Side-chain replacements in an antibody against a putative pterin-4-alpha-carbinolamine dehydratase

The target was a putative pterin-4-alpha-carbinolamine dehydratase from Acidobacteriota: MSDPLDSTQLNAALATLPGWSLQGNAIQRQFTITSFPDAVAVLTRLAFEAESVDHHPDFVLEYRRLTVRFWTHTANGVTQKDVDGARTAERLVGQYAVFEK

The starting binder was an antibody Fv: VH: QVQLVQSGAEVKKPGASVKVSCKASGYTFTDYFMNWMRQAPGQGLEWMGWIQVRNGDATYADKFQGRVTFTLDTSISTAYMELSRLRSDDTAVYYCARLPHESDDGSSAYWGQGTLVTVSS VL: DVVMTQSPLSLPVTLGQPASISCRSSQSVADSLGLNFFHWYLQKPGQSPQLLIYLASNRASGVPDRFSGSGSGTDFTLKISRVEAEDVGVYYCMQQYELPLTFGQGTKLEIK

Modelled complex:
């Protein structure tokens, strides 16, 4: 199935995804959206994108804080599909007002 | 505003080591990788490697493997590059830099002002 | 290593005239989404490099719209529609797709 990224490949991807980090066998980032309705809208739009490419993240929504976590079960780790998902999430979230760290 | 401010010029003899500092301000230091480049006089740019600030994991270009070490002091938002066993062809301006990414709003990739290291016998 | 080859290496240009610089990579620097991890920098005399164009075609903040970038995969072009005196310096292409990160040799732009 999908080949897991080795550490060199993963770090090359993370170098272009500020705010994302490897945690266990997944990459994740928390976004703080400026309103709760927009946080729900972002989650919903991410769900549609995930369905369209048949690759789904884990979500945690805590009020306005949305954590998005990508990993590939069949690889027990991070694949290029997860990196692609993270980039898609960045573009989509970028259409909303967020708090920058 | 984002700034990367490097330590001052250094003159070294062959066989010595040099440690260059790069102090970052104006952004979340731990969210980004810090890159190190160098440029010999009249020459082009050469990537030396990077360090993932969040966890301290460094990657070095093969040419420098075994001679260069990247370190951090996150309490003062500072990255360090140490190059050992210096030789005359290590004479160059050394830069720290934050490179661009897709979510960037087109903010300039930020480079330090450069640190001239001169190695002469 | 990905070799970045710039052409030309020396570019004398009459003030107010267009200029064009090409850069070719020895392998594709595009990812699975078609994103080109390719940038253009300008190093003005006595200064650090500054970003002009990121991801092949996006102008960095504060860069005049007379600068434009195009291309994909292995073949990239920087265009300046009307060269001004402050455009003098060395232009570098750079790829950020595969380690080690690599730069072109540089194109020195001069007003003739």

The site had two main parts: the target's helix and loop from Thr8 to Gly19, and a later helix carrying Asp84, Arg87 and Glu90, with the loop beyond it. Antibody residues carry H: or L: for the heavy or light chain, numbered sequentially along each, and target residues have no prefix. All structures and outcomes were computed, so experiments might tell a different story.

We begin with H:D104G, in CDR-H3, whose predicted interface was likely better than that of the starting antibody. Neither aspartate nor glycine held a steady contact with the target, so contacts did not explain the gain. Removing a charged side chain may have let the loop settle more easily. This variant became the working design.

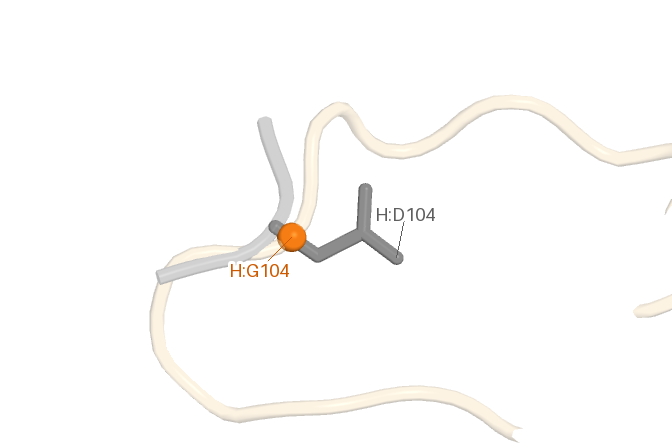
H:D104G is shown with no target residue near enough to draw; in close-ups, old side chains are gray, new ones orange and target residues blue. Only one of the repeated predictions is pictured each time, with dashes for its possible hydrogen bonds; the text follows the consensus of the predictions, so the two can differ.

Once H:R54T/H:E102D was introduced, the antibody was predicted to bind neither more tightly nor more weakly. In CDR-H2, threonine gave up the contact of H:Arg54 with Ser21. In CDR-H3, H:Glu102, originally paired with Arg91, by now formed a salt bridge with Arg87, and the shorter aspartate preserved it. The two effects may have been small or may have cancelled, and neither replacement was kept.

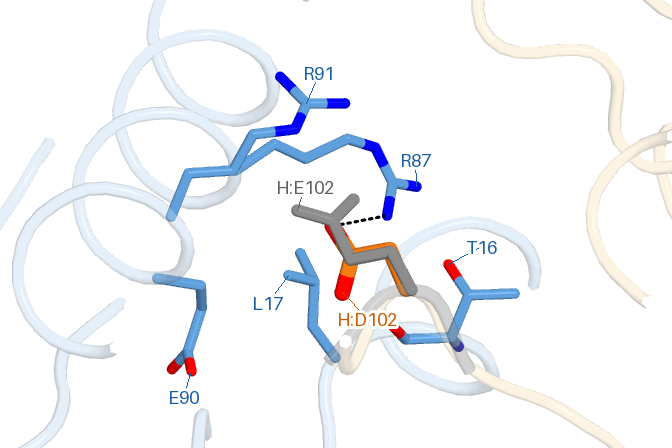
H:E102D is shown with Thr16, Leu17, Arg87, Glu90 and Arg91.

The next step tried L:F37L, and modelled binding dropped sharply. L:Phe37, in CDR-L1, had rested against both Thr16 and Arg87, spanning the two parts of the site. With leucine, the antibody could not be placed reliably. Leucine is also hydrophobic, so the ring's reach and flat face were probably what mattered. Phenylalanine stayed.

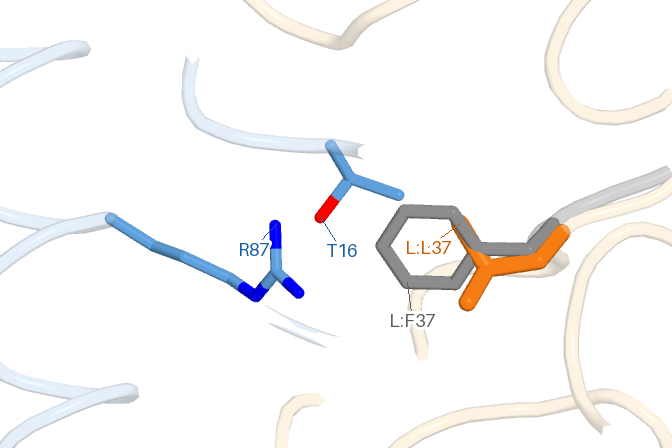
L:F37L is shown with Thr16 and Arg87.

For H:E102V, the computed comparison with the working design was positive for binding. Valine surrendered the salt bridge to Arg87 and lay against that residue instead, while its backbone formed a hydrogen bond with the backbone of Thr16. Elsewhere, L:Leu33 lost touch with Arg87. Arginine has a nonpolar stem that can accommodate valine, and a branched side chain may also have steadied the loop for backbone pairing. The replacement was carried forward.

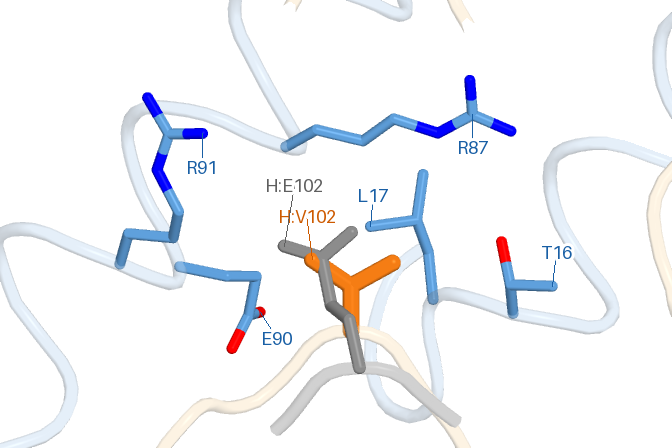
H:E102V is shown with Thr16, Leu17, Arg87, Glu90 and Arg91.

With H:D105K, the modelled interface was likely better than that of the working design. The aspartate, in CDR-H3, had no lasting partner. Lysine lay against Gly94 and hydrogen-bonded to the backbones of Gly94 and Tyr96, while H:Gly104 gained a backbone-to-backbone bond with Glu90. The end of a helix exposes carbonyl oxygens, so removing a negative charge there may have helped as much as adding lysine. This replacement was also kept.

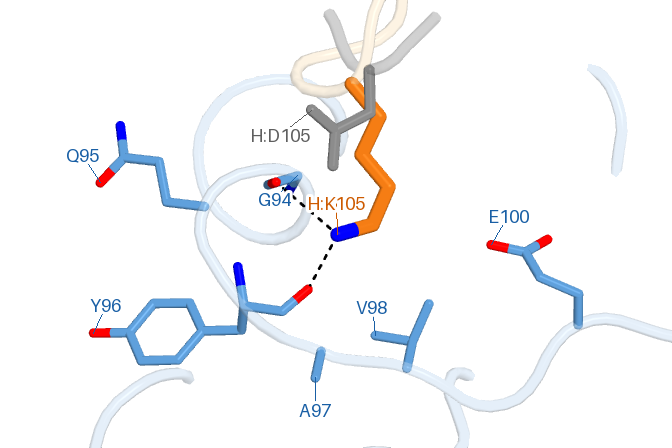
H:D105K is shown with Gly94 through Val98 and Glu100.

Once L:D31G was introduced, the antibody became a far weaker binder in the prediction. L:Asp31, in CDR-L1, had formed a salt bridge with Arg87 while sitting near the like charge of Asp84. Glycine left no trustworthy bound arrangement. The salt bridge apparently outweighed any repulsion, although glycine may also have loosened the loop. Aspartate was retained.

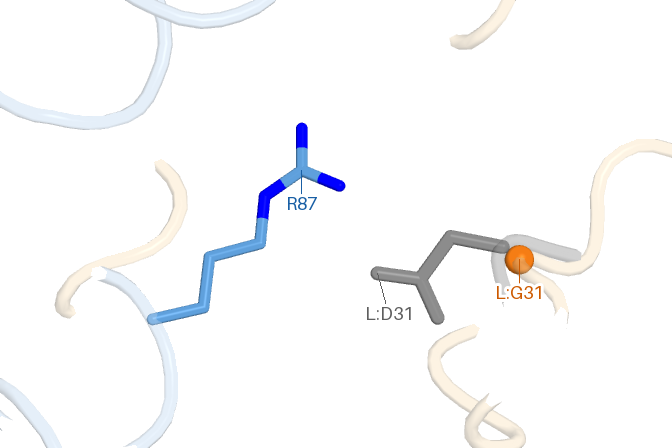
L:D31G is shown with Arg87, the variant laid onto the earlier design's pose.

Then came L:L33G, and binding fell, according to the model. This CDR-L1 leucine had leaned on Asp84, whereas glycine made no consistent contact. Even beside a charged residue, a nonpolar side chain can usefully cover surface, and losing that cover plausibly caused the decline. The working design was unchanged.

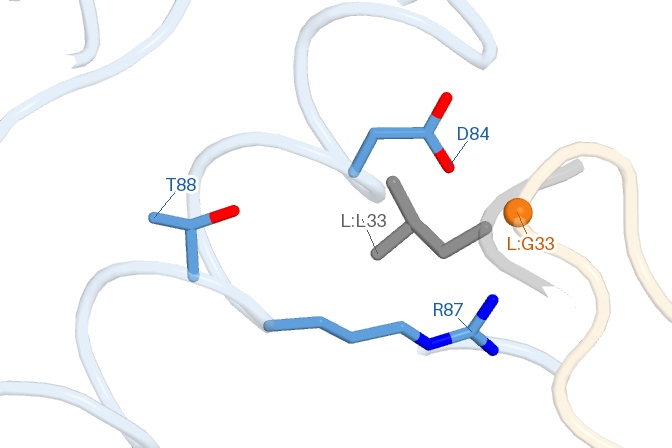
L:L33G is shown with Asp84, Arg87 and Thr88.

The computed outcome of H:Y32S was strongly negative for binding. In CDR-H1, H:Tyr32 had sat against Pro18, a familiar pairing of an aromatic face with a proline ring. Serine is too small to offer that surface, and the variant had no dependable position on the target. It was set aside.

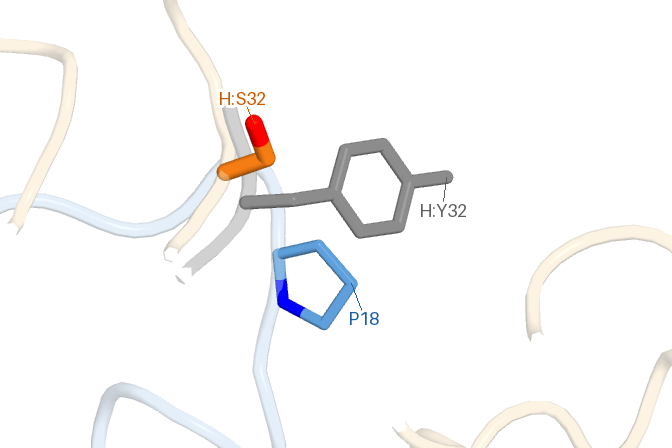
H:Y32S is shown with Pro18.

The interface predicted for H:Y32T was likely far worse than that of the working design. Again, no convincing complex emerged. Threonine has a methyl group more than serine, and both share tyrosine's hydroxyl, so the two results pointed to the ring as the feature that suited Pro18. Tyrosine stayed.

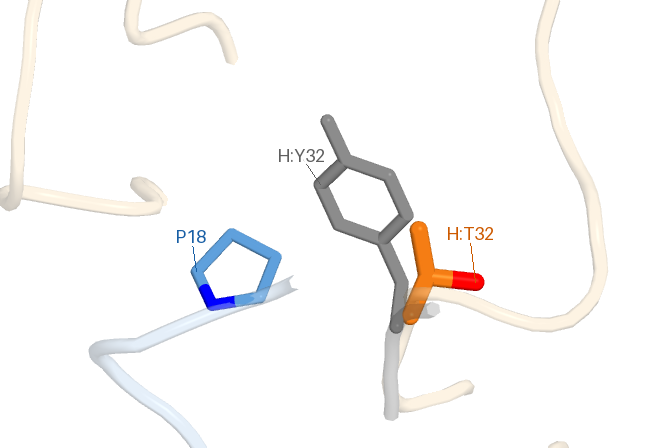
H:Y32T is shown with Pro18, the variant laid onto the earlier design's pose.

With H:W50V in place, the antibody was expected to be a much weaker binder. H:Trp50, in CDR-H2, had covered Ala12 and Ala15, and the valine variant could not be positioned with any certainty. Alanines one turn apart leave a low, flat patch on a helix, which a broad indole probably covered far better than valine could. Tryptophan was kept.

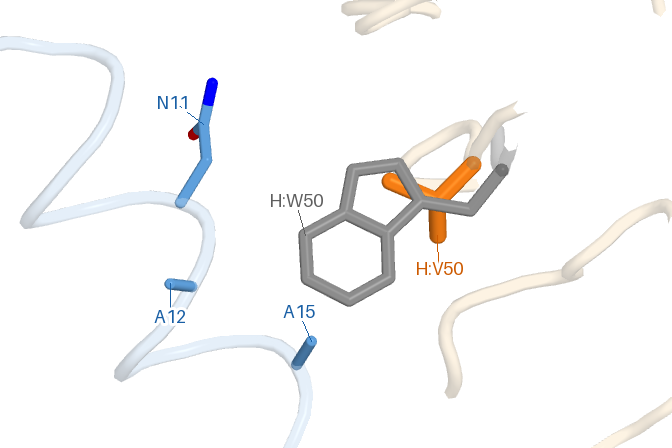
H:W50V is shown with Asn11, Ala12 and Ala15.

Another step tried H:F33M, and predicted binding dropped steeply. H:Phe33, in CDR-H1, had fitted against Asn11, Leu14 and Ala15 on that same helix. Methionine gave no reliable complex to inspect. It is similarly sized and nonpolar, but flexible, which suggested that this spot depended on a rigid, flat shape. The replacement was dropped.

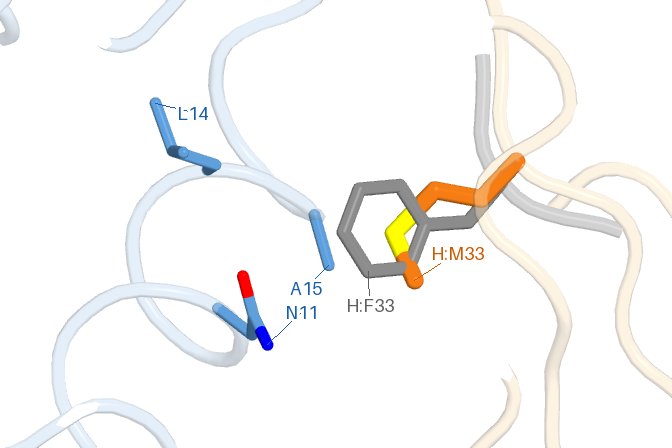
H:F33M is shown with Asn11, Leu14 and Ala15, the variant laid onto the earlier design's pose.

Computed against the working design, H:S103I was negative for binding. The CDR-H3 serine had only grazed Glu90. Isoleucine pressed against Leu17, Pro18 and Glu90, and H:Val102 gained packing with Thr16 and Leu17. However, H:Gly104 lost its backbone bond to Glu90, and H:Lys105 lost its bonds to Gly94 and Tyr96. The added bulk seems to have improved local packing at the expense of the rest of the loop's fit. Serine remained.

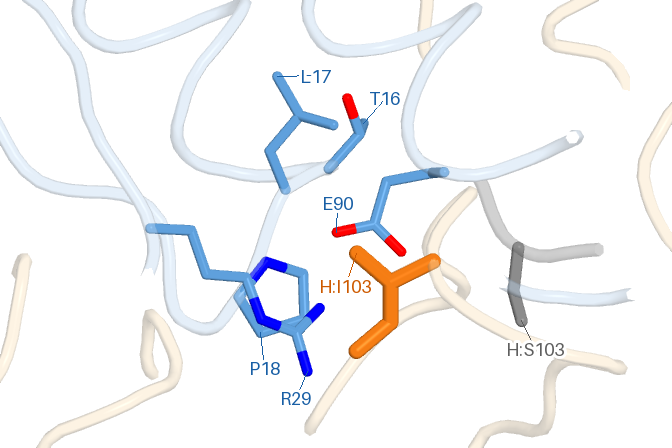
H:S103I is shown with Thr16, Leu17, Pro18, Arg29 and Glu90.

For H:K105A, the modelled interface was likely about equal to that of the working design. Alanine still touched Gly94 but lacked lysine's hydrogen bonds. Elsewhere, L:Leu35 met Arg87 and L:Gln96 met Thr16, while H:Asp57 lost its bond to Asn11. Unless these shifts compensated, lysine's charge and hydrogen bonds were dispensable, and its earlier benefit may have come from displacing aspartate and reaching Gly94. The working design kept lysine.

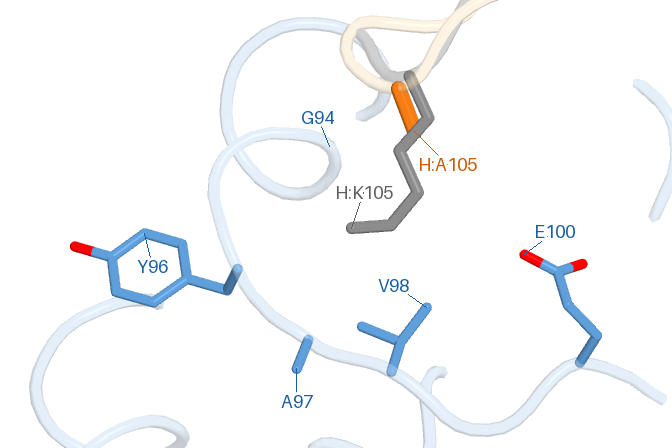
H:K105A is shown with Gly94, Tyr96, Ala97, Val98 and Glu100.

Once L:F38L/L:L99V was introduced, the antibody became a tighter binder in the model. Position L:38, in CDR-L1, had no steady contact before or after. In CDR-L3, L:Leu99 had merely brushed Thr8, whereas valine settled against it. The compact valine may have fitted better, or L:Leu38 may have adjusted the antibody's internal packing. Neither could be credited alone, and both were carried forward.

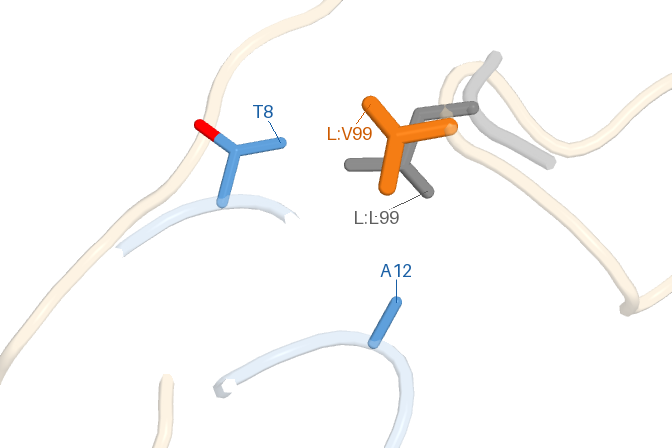
L:L99V is shown with Thr8 and Ala12.

When H:G104H was tried, predicted binding dropped. Glycine had offered only its backbone bond to Glu90. Histidine reached Phe31, Glu90, Val93, Gly94 and Val98 and hydrogen-bonded to Glu90 and Glu100, while L:Gln96 gained contact with Thr16. But H:Lys105 shifted to Glu100, losing both its packing on Gly94 and its bonds to Gly94 and Tyr96. As at H:103, a larger side chain appeared to gain contacts by unseating its neighbor. Glycine stayed.

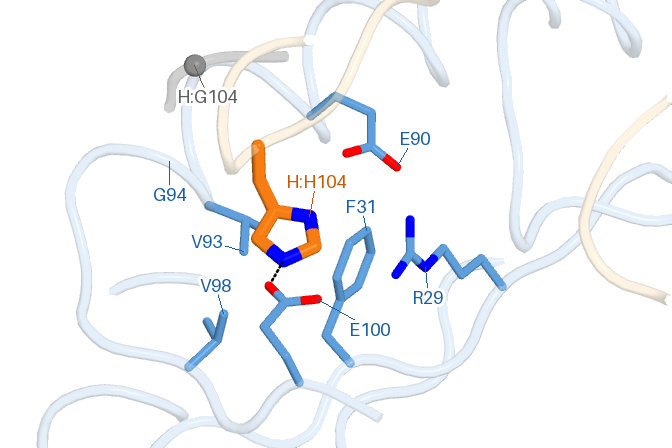
H:G104H is shown with Phe31, Glu90, Val93, Gly94, Val98 and Glu100.

The computed result for H:H101T/H:K105G, both in CDR-H3, was negative for binding. Threonine preserved histidine's contacts with Thr16 and Pro18, while glycine lost lysine's hold on Gly94 and Tyr96. Since alanine had been tolerated at H:105, lost packing on Gly94 or extra flexibility was a plausible cause, but threonine may have contributed. Neither replacement was kept.

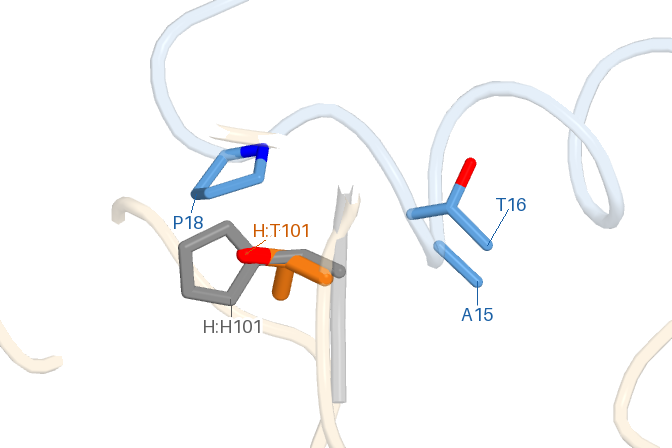
H:H101T is shown with Ala15, Thr16 and Pro18.

The best design of the series carried H:D104G/H:E102V/H:D105K/L:F38L/L:L99V. It was predicted to bind far better than the start, with a confidently modelled interface.

Its sequence was: VH: QVQLVQSGAEVKKPGASVKVSCKASGYTFTDYFMNWMRQAPGQGLEWMGWIQVRNGDATYADKFQGRVTFTLDTSISTAYMELSRLRSDDTAVYYCARLPHVSGKGSSAYWGQGTLVTVSS VL: DVVMTQSPLSLPVTLGQPASISCRSSQSVADSLGLNFLHWYLQKPGQSPQLLIYLASNRASGVPDRFSGSGSGTDFTLKISRVEAEDVGVYYCMQQYEVPLTFGQGTKLEIK

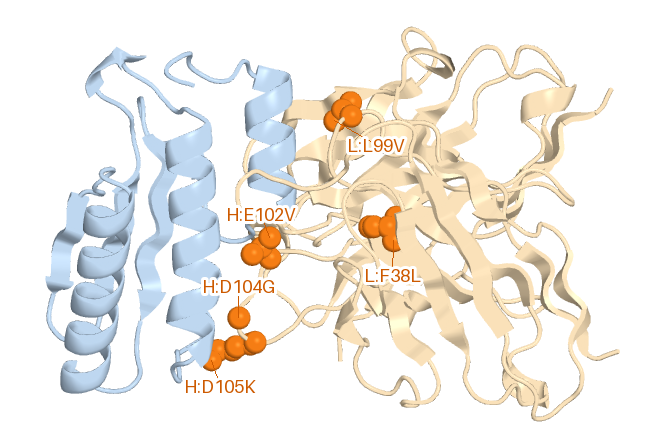
The whole final complex is shown with the target pale blue, the antibody pale orange and side chains that differ from the start as orange spheres.

So what did this target want? The predictions favored aromatic side chains at the core: H:Phe33 and H:Trp50 over the helix around Ala15, H:Tyr32 against Pro18, and L:Phe37 across Thr16 and Arg87. They also favored the acidic L:Asp31 facing Arg87 and the bulk of L:Leu33 beside Asp84. In CDR-H3, they preferred valine at H:102, small residues at H:103 and H:104, and lysine or alanine touching Gly94 from H:105. L:Leu38 and L:Val99 were favored as a pair. They argued against removing those core rings, cutting L:31 or L:33 back to glycine, leaving aspartate at H:104 or H:105, and adding bulk at H:103 or H:104, even when it brought more contacts.